Client: The target is a DUF1127 domain-containing protein from Rhodobacterales.

Target sequence: MAVTRSNSGLDVVLDAGRSIFHQKRDQIRQALAKRRVYRTTFFELAALTDRDLRDLGIPRSNIKRLALEAAYGL

Starting antibody Fv: VH: EVQLVQSGAEVKKPGASVKVSCKASGYTDTELIIHWVRQAPGQGLEWIGGISMEEGITIYRRKFQGRVTMTADTSTSTVYMELSSLRSEDTAVYYCARLHGRALDYWGQGTLVTVSS VL: DVQVTQSPSSLSASVGDRVTITCRSSQSITYSLRFTSFSWYLHKPGKAPQLLIYEISKRASGVPDRFSGSGSGTDFTLTISSLQPEDFATYYCMQYSNGQLTFGQGTKVEIK

Consultant: Every structure and change in binding discussed here is predicted, not measured.

Client: Numbering each chain sequentially, the first variant pairs VH G50V with VH R102W. G50 grazes target F43, while R102 in CDR-H3 packs against target A47, hydrogen-bonds to its backbone and forms a salt bridge with target D52. Verdict?

Consultant: Neutral in the prediction, so the start remains the current lead. V50 meets target F43, and W102 keeps the A47 contacts but trades the salt bridge for packing against target L48. Gains and losses may cancel.

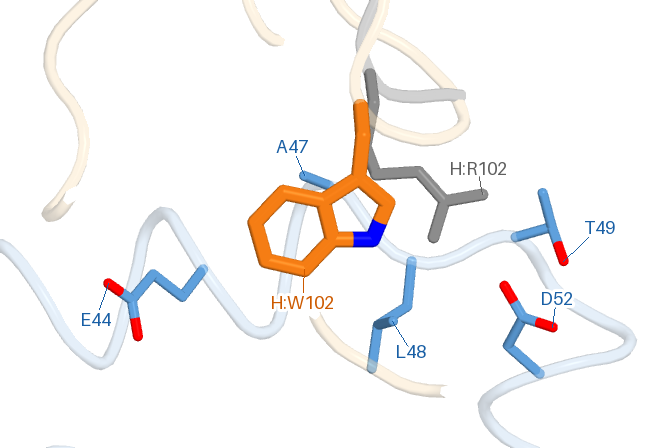
VH R102W, with the old side chain gray, the new one orange, and target E44, A47, L48, T49 and D52 blue. Throughout, dashed lines are the polar contacts of just the one model drawn; the text goes by what most predictions agree on, which may be fewer bonds.

Client: VH I51 brushes target F43, VL R34 pairs with target D52, and the VL N98 backbone hydrogen-bonds to target E44. Does VH I51V with VL R34E and N98S give the target a stronger partner?

Consultant: No, a weaker one is predicted, with no reliable pose. Glutamate near target D52 could turn attraction into repulsion, though no edit is isolated.

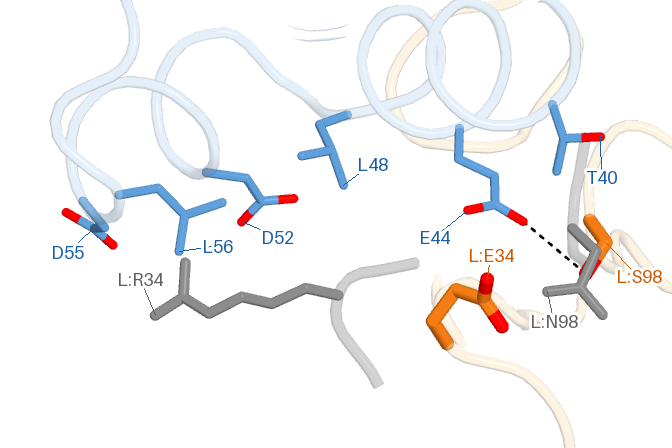
VL N98S and R34E with target T40, E44, L48, D52, D55 and L56.

Client: VL Y96 in CDR-L3 rests on target A47 and hydrogen-bonds to the target F43 backbone. Tell me what Y96N does to affinity.

Consultant: It leaves predicted affinity about unchanged. N96 hardly reaches A47, but VH I57 and I59 pick up target K64 and T40 respectively, which may compensate. The current lead stays.

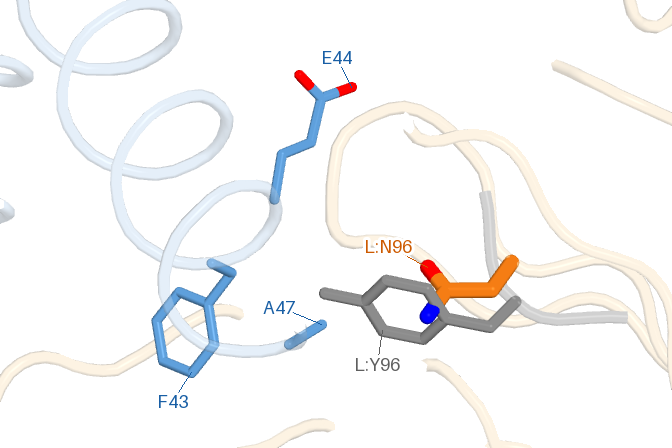
VL Y96N with target F43, E44 and A47.

Client: VL G99, also in CDR-L3, only skims target F43 and E44. Verdict on G99A?

Consultant: Beneficial, as modelled, and this becomes the current lead. A99 packs against target T40 and E44, and its backbone hydrogen-bonds to E44. The methyl probably fills a small gap beside the helix and may steady the loop.

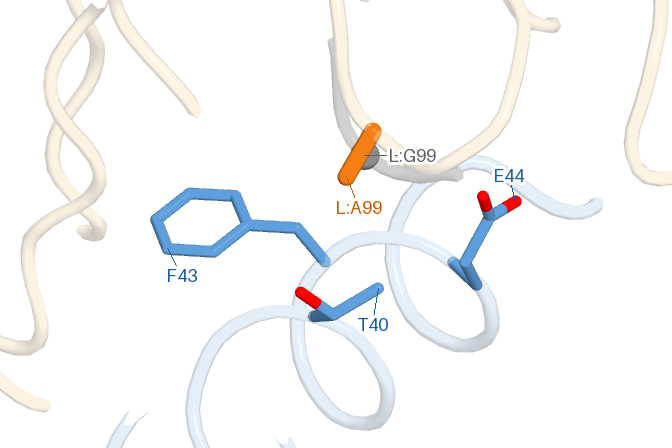
VL G99A with target T40, F43 and E44.

Client: VL F35 in CDR-L1 now lies against target E44, L45 and L48. Could you check whether F35L makes a stronger partner than the current lead?

Consultant: It is predicted to make a weaker one. L35 merely grazes E44, and VH R102 loses its salt bridge to target D52. Leucine seems too small to cover the patch the ring spans.

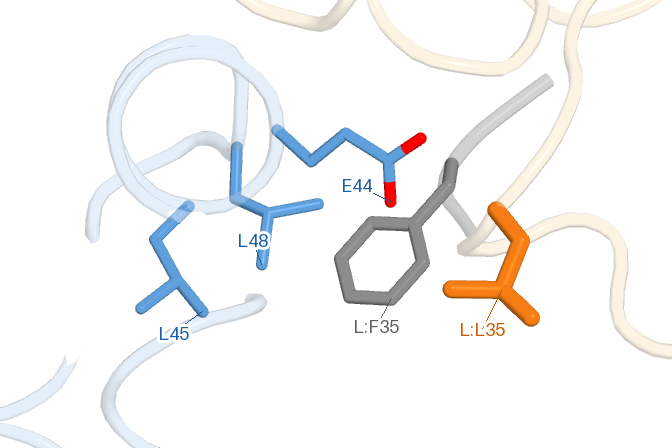
VL F35L with target E44, L45 and L48.

Client: VH G101 in CDR-H3 lightly touches target A47 and T49. Tell me what G101A does to affinity.

Consultant: Computed affinity stays about level, so the edit is not kept. Alanine touches both just as lightly, apparently adding little, and VL F35 loses contact with target E44.

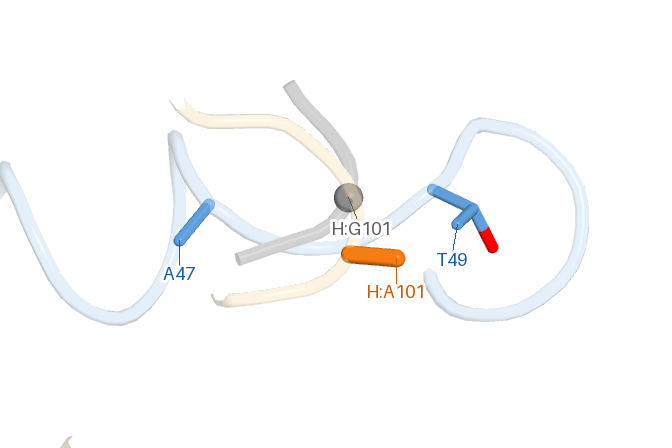
VH G101A with target A47 and T49.

Client: VH R102 currently contacts target A47 and pairs with target D52. Verdict on R102F?

Consultant: Detrimental, by prediction. F102 packs against target A47 and L48 and bonds to the A47 backbone. Despite some new packing elsewhere, VL Y96 and N98 lose their hydrogen bonds to target F43 and E44. That disturbance may matter more than the lost salt bridge, which the tryptophan variant also lacks.

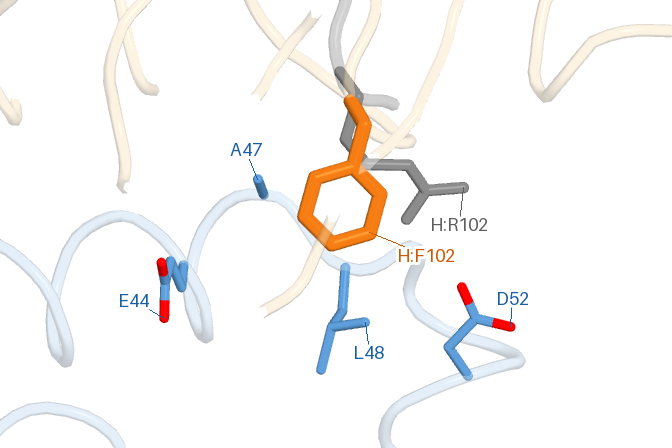
VH R102F with target E44, A47, L48 and D52.

Client: In CDR-H3, VH L99 sits against target A47, and G101 skims target A47 and T49. Do L99I and G101A together give a stronger partner?

Consultant: Yes, a stronger one is predicted, and both enter the current lead. I99 still packs against A47, while A101 gains a backbone-to-backbone hydrogen bond with it. Since G101A alone is neutral, the β-branched isoleucine may help position the loop, but its effect alone is unknown.

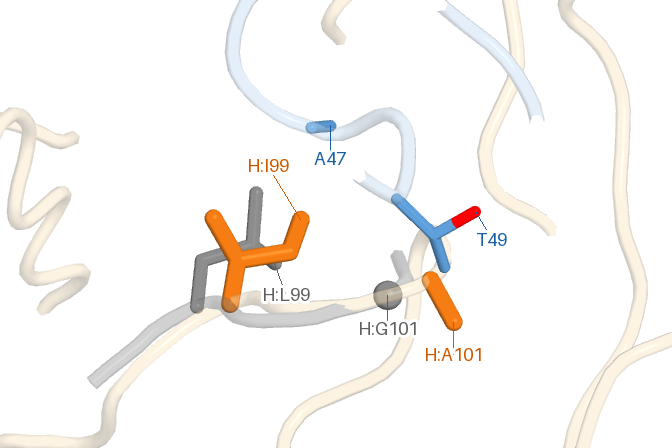
VH G101A and L99I with target A47 and T49.

Client: VH R102 now touches target A47 and L48, bonds to the A47 backbone and pairs with target D52. Tell me what R102M does to affinity.

Consultant: It leaves modelled affinity much the same, and arginine stays. Methionine keeps the packing and backbone bond without the salt bridge, while VH T58 loses its bond to target R39. A long, flexible side chain appears sufficient, even uncharged.

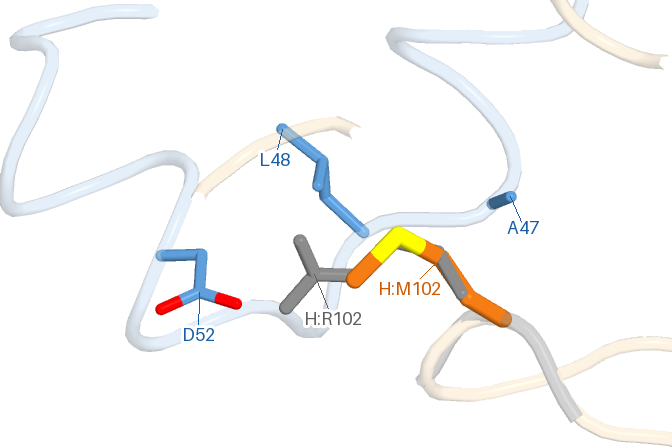
VH R102M with target A47, L48 and D52.

Client: VL A99 rests against target T40. Verdict on A99K?

Consultant: Strongly detrimental in the prediction, with no dependable pose. Lysine is probably too long for a space that suits a methyl, and it brings positive charge near target R39.

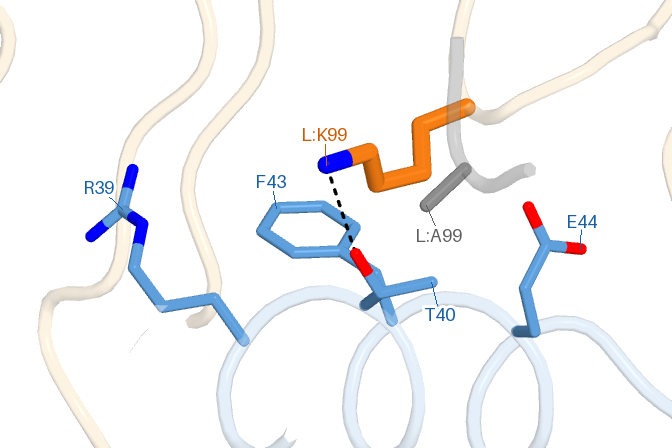
VL A99K with target R39, T40, F43 and E44.

Client: VL I56 in CDR-L2 has no consistent contact with the target. Does I56T give a stronger partner?

Consultant: No, an equivalent one is expected, so the current lead stands. Threonine makes no lasting contact either, which probably explains the indifference.

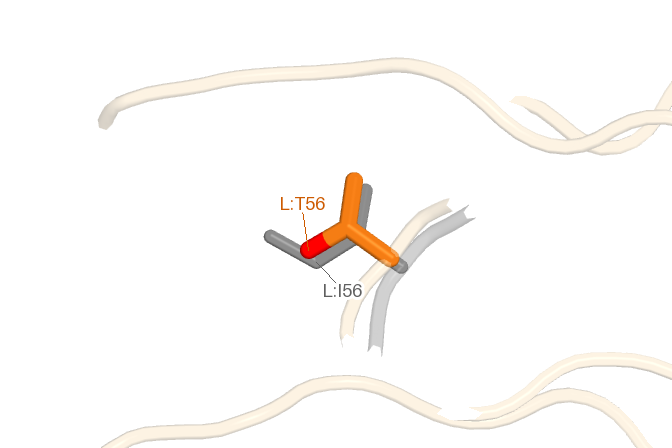
VL I56T, with no target residue near enough to draw.

Client: VH I33 contacts target F43 and A46, VH S52 contacts target F42, and VL Y96 engages target A47 and the F43 backbone. Tell me what VH I33T and S52R with VL Y96W do to affinity.

Consultant: They lower predicted affinity sharply, leaving no credible pose. Threonine may weaken the hydrophobic packing and arginine may crowd F42, but the three edits cannot be separated here.

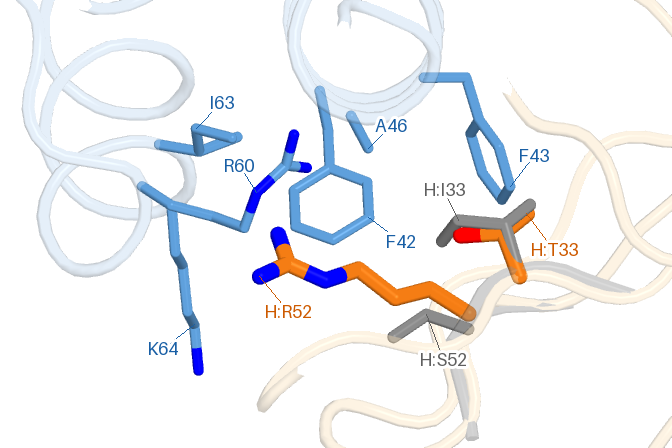
VH S52R and I33T, laid onto the earlier design's pose, with target F42, F43, A46, R60, I63 and K64.

Client: VH S52 adjoins target F42, and VL F35 covers target E44, L45 and L48. Verdict on VH S52W with VL F35N?

Consultant: Highly detrimental, as computed, and the complex cannot be placed with confidence. Tryptophan may not fit where serine does, and asparagine removes a ring that even leucine replaces poorly. Either or both could be responsible.

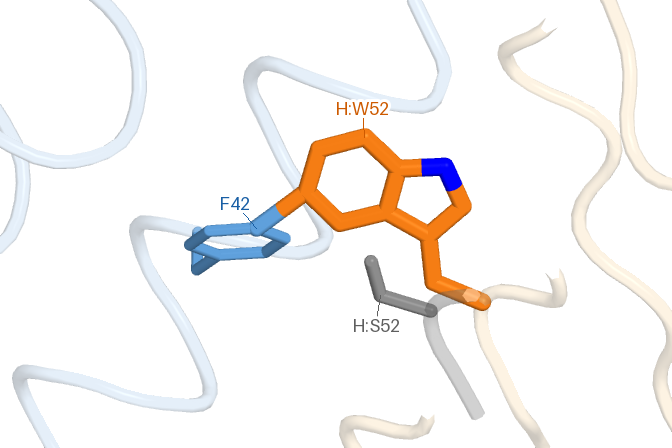
VH S52W with target F42.

Client: VH I59 in CDR-H2 leans on target F43, and VL A99 on target T40. Could you check whether VH I59V with VL A99N gives a stronger partner?

Consultant: The prediction is a far weaker one, without a trustworthy pose. Crowding at VL 99 would fit the lysine result, though the shorter valine may also loosen contact with F43.

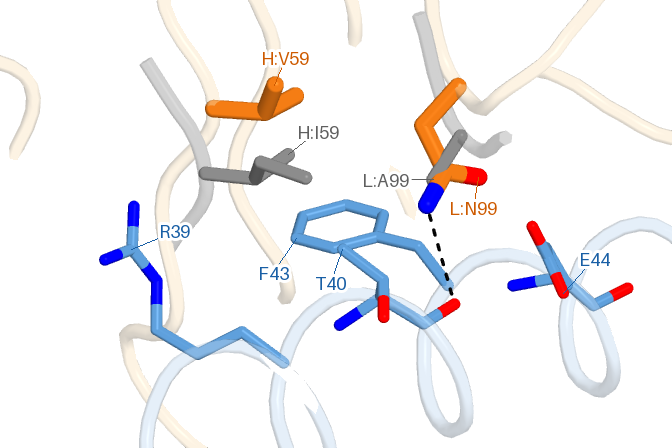
VL A99N and VH I59V with target R39, T40, F43 and E44.

Client: VH E55 in CDR-H2 touches target F42 and forms a salt bridge with target K64. VL Y96 still engages target F43 and A47. Tell me what VH E55D with VL Y96P does to affinity.

Consultant: Predicted affinity is about unchanged, and neither edit is kept. D55 retains the F42 contact and the salt bridge. P96 has no stable contact, while VL Y31 reaches target E44. The shorter acid seems adequate, and the tyrosine at 96 again looks dispensable.

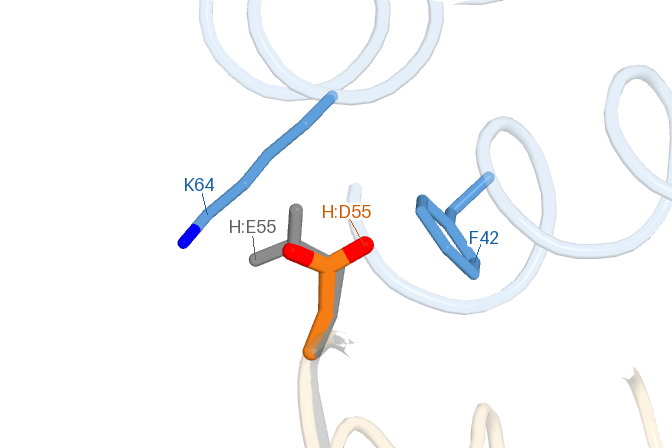
VH E55D with target F42 and K64.

Client: VL I56 and L101 make no steady contact, while VL Y96 meets target A47 and the F43 backbone. Verdict on VL I56T, Y96W and L101F together?

Consultant: Beneficial in the prediction, so all three join the current lead. W96 packs against target F43, E44 and A47 and hydrogen-bonds to E44. VL A99 gains packing with F43 and E44, and VH E31 with target F42, though VH T58 loses its bond to target R39. The broad indole plausibly covers the helix better. T56 and F101 have no steady contact but could act indirectly, so tryptophan cannot take sole credit.

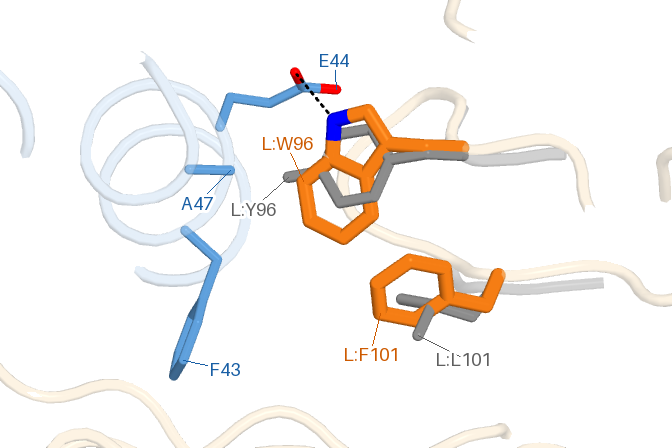
VL Y96W and L101F with target F43, E44 and A47.

Client: Which variant ranks best overall?

Consultant: That one, carrying VH L99I and G101A with VL I56T, Y96W, G99A and L101F. Its predicted binding is far better than the start's, with moderate confidence in the interface.

Its sequence: VH: EVQLVQSGAEVKKPGASVKVSCKASGYTDTELIIHWVRQAPGQGLEWIGGISMEEGITIYRRKFQGRVTMTADTSTSTVYMELSSLRSEDTAVYYCARIHARALDYWGQGTLVTVSS VL: DVQVTQSPSSLSASVGDRVTITCRSSQSITYSLRFTSFSWYLHKPGKAPQLLIYETSKRASGVPDRFSGSGSGTDFTLTISSLQPEDFATYYCMQWSNAQFTFGQGTKVEIK

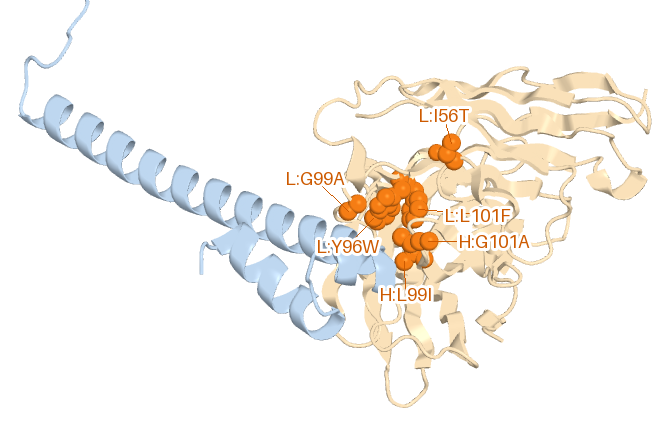
The whole final complex, with the target pale blue, the binder pale orange and side chains differing from the start as orange spheres.

Client: What does this target want from a binder?

Consultant: The predictions favor hydrophobic cover for the target helix bearing F42, F43, A46 and A47, supplied by isoleucines at VH 33, 57, 59 and 99 and, in the best variant, tryptophan at VL 96. They favor phenylalanine at VL 35 and alanine at VL 99. Backbone hydrogen bonds link CDR-H3 to target A47 and CDR-L3 to target E44, and an acid at VH 55 pairs with target K64. At VH 102, flexible arginine or methionine serves, and the salt bridge to target D52 appears optional.

They disfavor lysine at VL 99, leucine at VL 35 and phenylalanine at VH 102. On the weaker evidence of combined edits, they also argue against bulk at VH 52, asparagine at VL 35 or 99, and an acid at VL 34 facing target D52.